Mutating a minibinder against a cupin from Gaiella

The target is a cupin domain-containing protein from Gaiella sp., possibly just one domain of it, and the binder is a helical minibinder of 94 residues.

Target sequence: MDVVDLITLEGRGPAWGAASEELNATLLVWREGEGQPDHVNEERDVALVALEGSGLLVVDGDEHALAAGTLAIVPRGANRSVVAGPDGLRCLTVHRRRGGLGLGDFRGARAGEQGGRG

Starting binder: SRKEILEQIIEMLEKFAQKNPENSGFAEWLIKRFRAALELEEEAEEEGGEEAEEEAERELEMLGEKLEDLYENYNNEDPELKELLMEIYMKLFS

Structure prediction before any mutation:
């Protein structure tokens, strides 16, 4: 179990992360103009919580200002982007685990080639 | 060996944290997680048993998924970090 102070962690971009069987959480610390370009998560809703600073969240073309205390639940399938404002943006994202690895071919081939765990 | 790979990854993260103090919190969290995985691997090797091996595997799979998430969602503002994440992932799973 991880207990963390999201306000005091230092970092740029992903500053901290955790996962459980069900959830994937990431602390993001962005300087002015940094953020996430347009993207879509086809399978999972994302909760985004702004903790410090400011930013702009765009969801399917609709603009939403982010400030400390802002929560957005971005539905799966939506095109979204985030850009940090002049004071930067510190935010937490939480979503379900994807489950499994995107490079499953590598993992499967390696495990089979090496004969599993001894 | 898996133990040697985990030890190398921890060393890579420690060197990264020293060179990149603004990302040290992130690296220290990963070091903590990889040290926990190393302890699980050592317990499985020393004591044996299916439960210890399964726990070690679950921890590494969770870490792998996290590395992919960080890599995909990082917008290339720090290419050294992005390259480090890919190198760690490839060491674990290639």
């Amino acid at each position: 179990m991880d207990v963390v102070d999201l306000i005091t962690l230092e970092g740029r971009g992903p500053a901290w992360g955790a996962a459980s069987e069900e959830l994937n959480a990431t602390l993001l610390v962005w300087r002015e103009g940094e953020g996430q370009p347009d993207h879509v998560n086809e399978e999972r809703d994302v909760a985004l919580v702004a903790l410090e600073g400011s930013g702009l969240l765009v969801v399917d073309g609709d603009e939403h200002a982010l400030a400390a205390g802002t929560l957005a639940i971005v539905p799966r399938g939506a095109n979204r982007s985030v850009v940090a404002g002049p004071d930067g943006l510190r935010c937490l994202t939480v979503h379900r685990r994807r489950g499994g690895l995107g490079l499953g071919d590598f993992r499967g081939a390696r495990a089979g080639e090496q004969g599993g765990r001894g | 060996s898996r133990k040697e790979i985990l030890e190398q990854i921890i060393e890579m993260l420690e060197k990264f944290a020293q060179k990149n103090p603004e990302n040290s919190g992130f690296a220290e969290w990963l070091i903590k997680r990889f040290r926990a995985a190393l302890e699980l691997e050592e317990e499985a090797e020393e004591e044996g048993g299916e439960e210890a091996e399964e726990e070690a595997e679950r921890e590494l799979e969770m870490l792998g998924e996290k590395l992919e998430d960080l890599y995909e969602n990082y917008n290339n503002e720090d290419p050294e970090l992005k390259e480090l994440l890919m190198e760690i992932y490839m060491k674990l799973f290639s």

The site on the target includes a loop and strand rich in small residues, from G11 to A19, and a neighboring strand bearing N24 and T26. It continues through a basic loop at R97 and R98 to the hydrophobic L101, L103 and F106.

Nothing here is measured in a lab: the structures are predictions, and each effect is called from a model's assessment of the interface. Every round mutates the template, the best binder so far.

Round 1 makes E53D/E68Q in helix 3, and the calculation disfavors the pair. Binder E53 has no stable contact, whereas E68 forms a salt bridge with target R98, lies against L101 and hydrogen bonds to the G102 backbone. The variant cannot be placed reliably. Losing the charge at 68 is a plausible cause, but the two mutations are not separated.

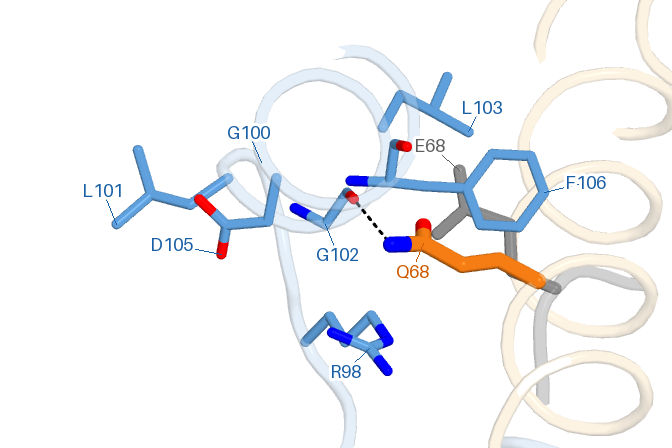
E68Q near target R98, L101 and G102, with the old side chain gray, the new one orange and target residues blue. In every panel, a dashed line is a polar contact in that particular model; only those that persist from model to model count as bonds in the text.

Round 2 makes N73Q in helix 3, and the modelled interaction gets stronger. Asparagine only grazes target Q36, while glutamine hydrogen bonds to target H39 and R80, probably because an extra methylene extends its amide's reach. Binder D69 also gains bonds to target N24 and R44. N73Q joins the template.

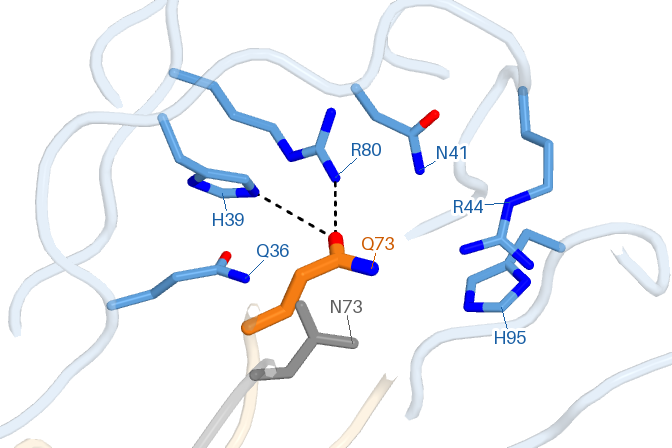
N73Q near target Q36, H39 and R80.

In round 3, N76T/F93L is less likely to bind, by the model. Binder loop residue N76 rests against target G13 and E34, and F93 in helix 4 against target L101. Branching at 76 or a smaller side chain at 93 could spoil these fits, but the variant's placement is too uncertain to tell.

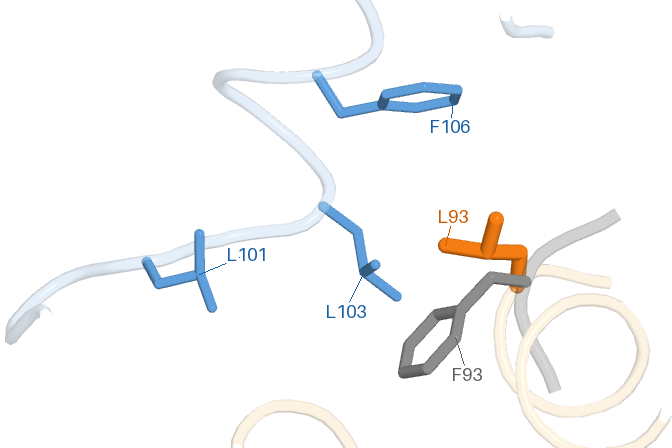
F93L near target L101, L103 and F106.

Round 4 tries K66Q in helix 3, which the calculation disfavors. The lysine lies over target G17 and hydrogen bonds to N24, T26 and the A25 backbone. The variant has no dependable pose. A lysine ammonium group can donate three hydrogen bonds, a role that a shorter, neutral amide may be unable to fill.

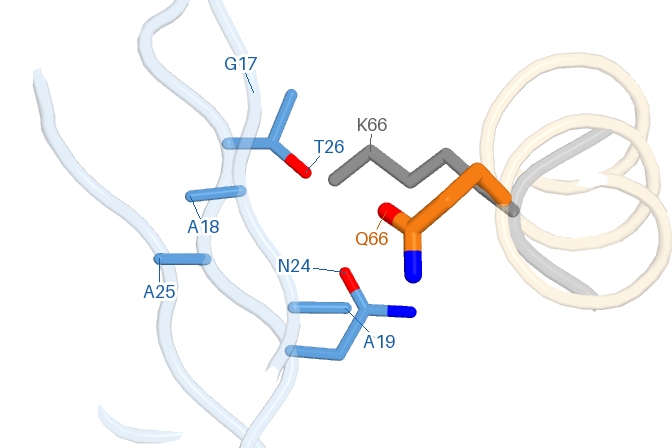
K66Q laid onto the earlier pose, near target G17, N24, A25 and T26.

With M62I in helix 3, round 5 weakens the modelled interaction. Methionine touches target A19, S20 and R97, and the shorter, branched isoleucine gives up S20. Farther away, binder E22 loses its salt bridge to target R12, so the cost may not be purely local.

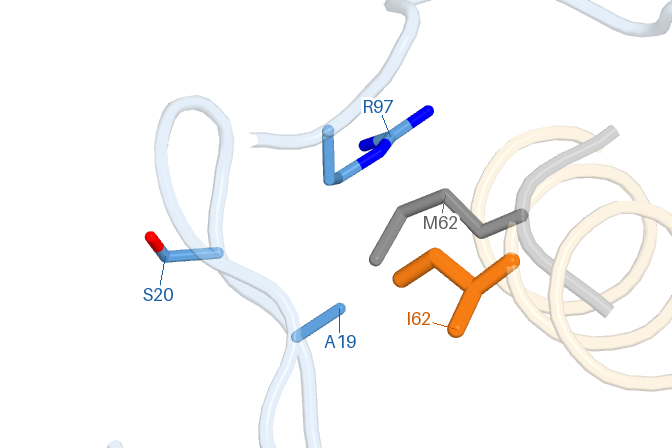
M62I near target A19, S20 and R97.

Round 6 makes R58E, also in helix 3, and binding becomes less likely by the model. Neither side chain holds a lasting contact, though binder Q73 loses its hydrogen bond to target R80. Repulsion from nearby target E21 is conceivable, but direct contacts do not explain the result.

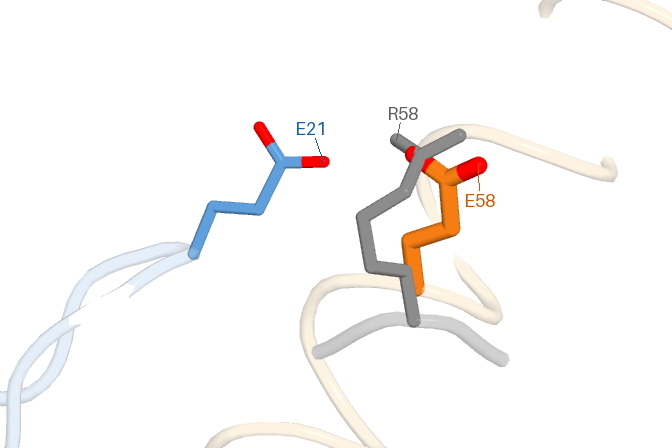
R58E near target E21.

E65R, in round 7, is strongly disfavored by the calculation. From helix 3, the glutamate forms salt bridges with target R44 and R97 and hydrogen bonds to the backbone of R98 and G99. The model finds no reliable pose with arginine, which presumably faces like charges and cannot accept those hydrogen bonds.

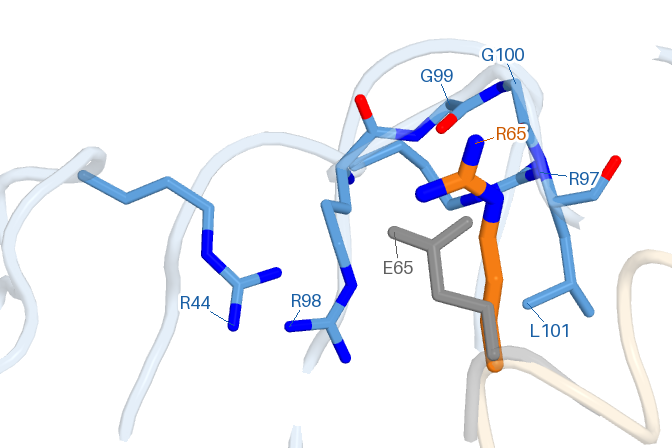
E65R laid onto the earlier pose, near target R44, R97, R98 and G99.

Round 8 combines L70T/E77V, and the calculation favors it. Position 70 in helix 3 touches target P14 before and after. In the following loop, glutamate 77 hardly reaches target P37, whereas valine nestles against target R12, G13 and E34 and makes a backbone hydrogen bond with R12. Removing an acid near target E34 may help, although neither mutation is tested alone. Both enter the template.

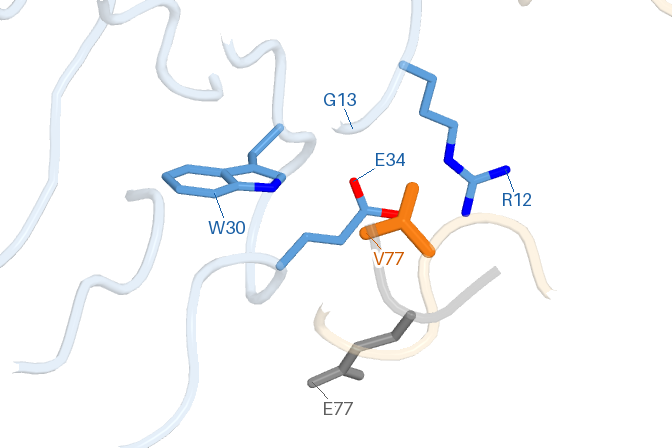
E77V, with the old binder laid onto the new pose, near target R12, G13, W30 and E34.

Round 9 applies K66Q to this template, and the modelled interaction gets much weaker. Glutamine still hydrogen bonds to target N24 and T26, but loses the A25 backbone bond and the packing against G17 and N24. Keeping part of the lysine's network is apparently not enough.

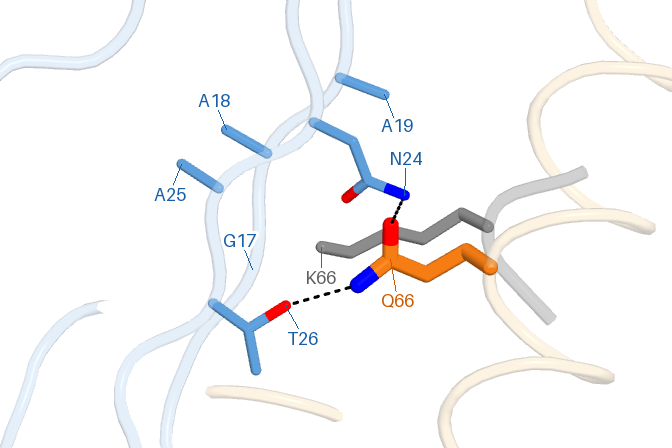
K66Q near target G17, N24, A25 and T26.

In round 10, K66Q/Y89M is far less likely to bind, by the model. Of the lysine's hydrogen bonds, only the one to target N24 survives. Binder Y89 in helix 4 lies against target F106 and R107 and hydrogen bonds to the latter, while methionine merely brushes F106. The binder shifts, and its F26 loses a backbone hydrogen bond to target A15. Since K66Q alone is so costly, the share due to Y89M is unknown.

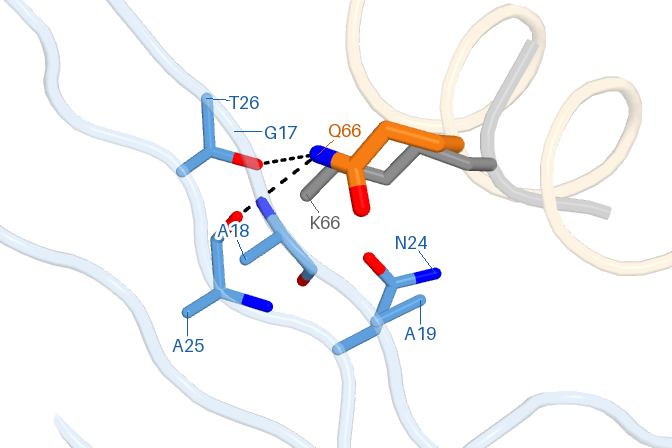
K66Q near target G17, A18 and N24.

Round 11 makes K66G, and the calculation disfavors it heavily. No trustworthy pose emerges. Glycine has no side chain to reach target N24, A25 or T26, and it may also loosen helix 3.

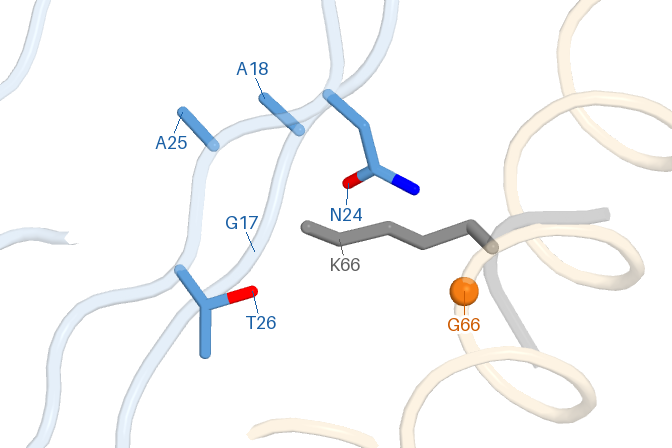
K66G near target N24, A25 and T26.

Round 12 puts L81I/Y89H into helix 4, and the modelled interaction weakens sharply. Binder L81 only skims target P14, so disturbing the fuller contact of Y89 with target F106 and R107 seems the likelier cause. However, isoleucine also suits helices less well than leucine, and the variant has no reliable placement to settle the question.

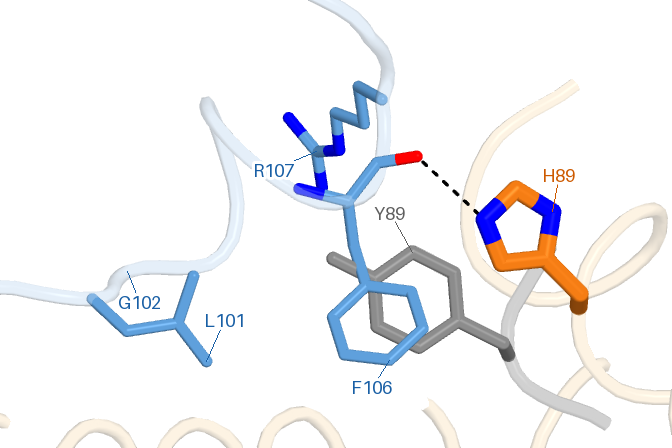
Y89H near target F106 and R107.

K66Q/V77E, in round 13, makes binding much less likely by the model. It replaces both the lysine that bonds to target N24, A25 and T26 and the valine that sits against target R12, G13 and E34. The resulting pose is uncertain, and K66Q could account for the outcome by itself.

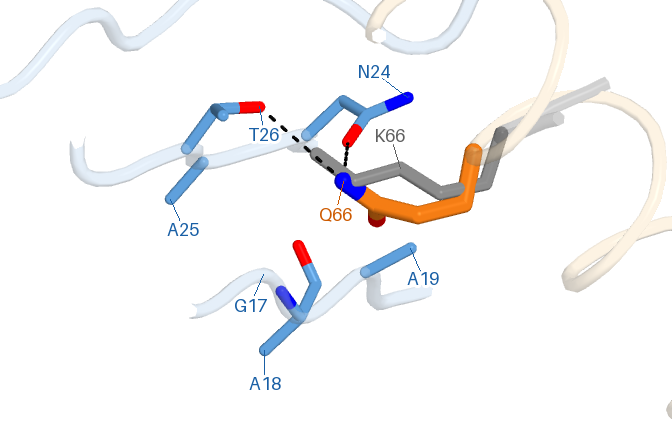
K66Q near target G17, N24 and T26.

Round 14 returns to M62I, and the calculation now favors it. Isoleucine again keeps target A19 and R97 and drops S20, but this time binder W29 and K66 gain contact with target A19, and binder F93 with target L103. The template differs from that of round 5 only by L70T/E77V, so the effect evidently depends on context, perhaps through how the binder is seated. M62I is carried forward.

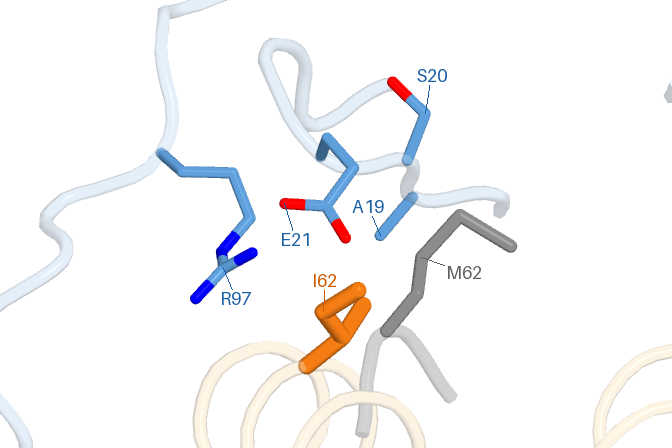
M62I near target A19, S20, E21 and R97.

Round 15 makes K32E in helix 2, and the modelled interaction gets weaker. Lysine makes marginal contact with target D2, and glutamate has no consistent partner. The charge reversal probably turns a mild attraction into repulsion.

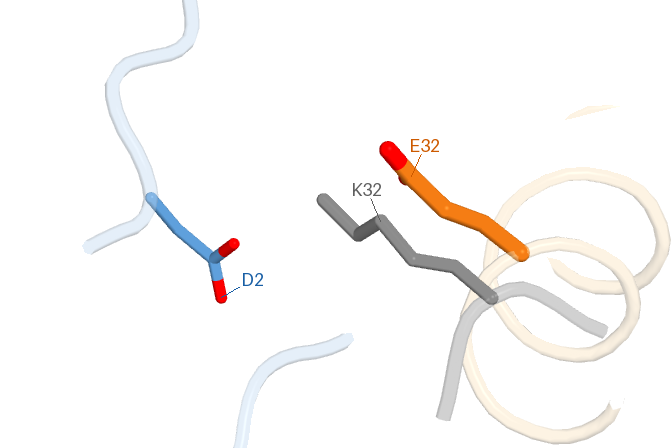
K32E near target D2.

In round 16, Y74A/M90I is more likely to bind, by the model. Tyrosine 74 in helix 3 covers target G13 and P14, and alanine retains only P14. In helix 4, methionine 90 has no stable contact, while isoleucine meets target R110. Binder Q73 also gains a hydrogen bond to target T26. Removing the bulky ring may let helix 3 settle closer, but the credit belongs to the pair, and both are kept.

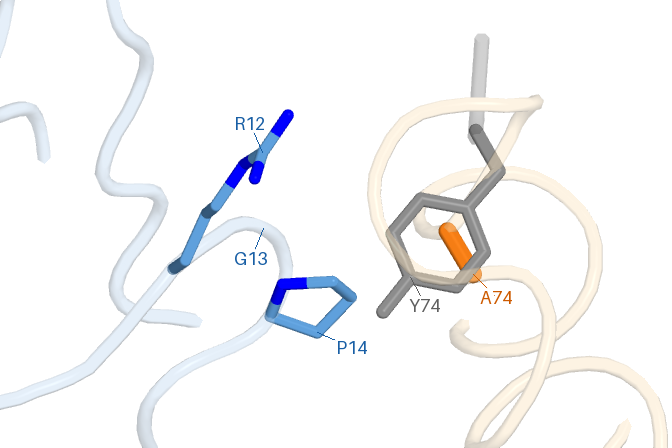
Y74A near target R12, G13 and P14.

Round 17 makes N23Y in the loop before helix 2, and the calculation disfavors it. Asparagine touches target G11 and hydrogen bonds to the R12 backbone, whereas tyrosine simply leans on R12. Binder E22 also loses its backbone bond to target G11, suggesting that the ring disrupts the close pairing of the two loops.

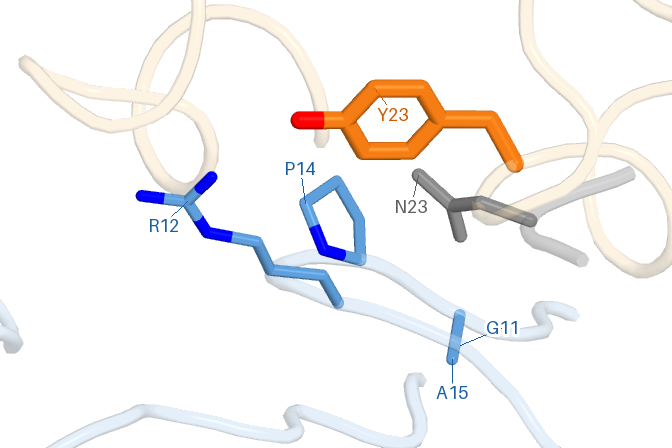
N23Y near target G11 and R12.

The best design is the template from round 16, carrying M62I/L70T/N73Q/Y74A/E77V/M90I. The calculation favors it greatly over the start and predicts its interface with confidence.

Final binder: SRKEILEQIIEMLEKFAQKNPENSGFAEWLIKRFRAALELEEEAEEEGGEEAEEEAERELEILGEKLEDTYEQANNVDPELKELLMEIYIKLFS

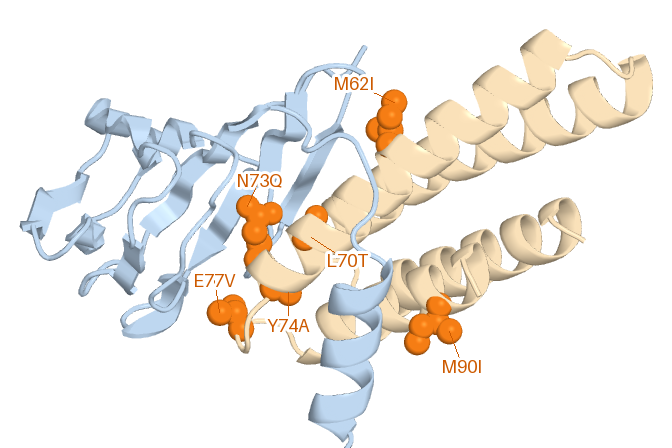
The final complex, with the target pale blue, the binder pale orange and side chains that differ from the start as orange spheres.

Against this target, the predictions favor a polar face on helix 3. Binder position 66 calls for lysine to bond with target N24, A25 and T26, and position 65 for glutamate against the loop at target R97. The acids at binder 68 and 69 complement target R98 and R44, and glutamine is preferred to asparagine at 73.

Around this center, binder F26 and W29 cover the target strand from A15 to A19, while binder Y89 and F93 meet the patch formed by target L101, L103 and F106. None of these aromatics is tested alone. The model prefers asparagine to tyrosine at 23, and favors T70 with V77 and A74 with I90 as pairs. Isoleucine at 62 is favored only once T70 and V77 are present.

The predictions argue against shortening binder K66, reversing the charge at 32, 58 or especially 65, and trading hydrogen bonds to the target's backbone for bulk.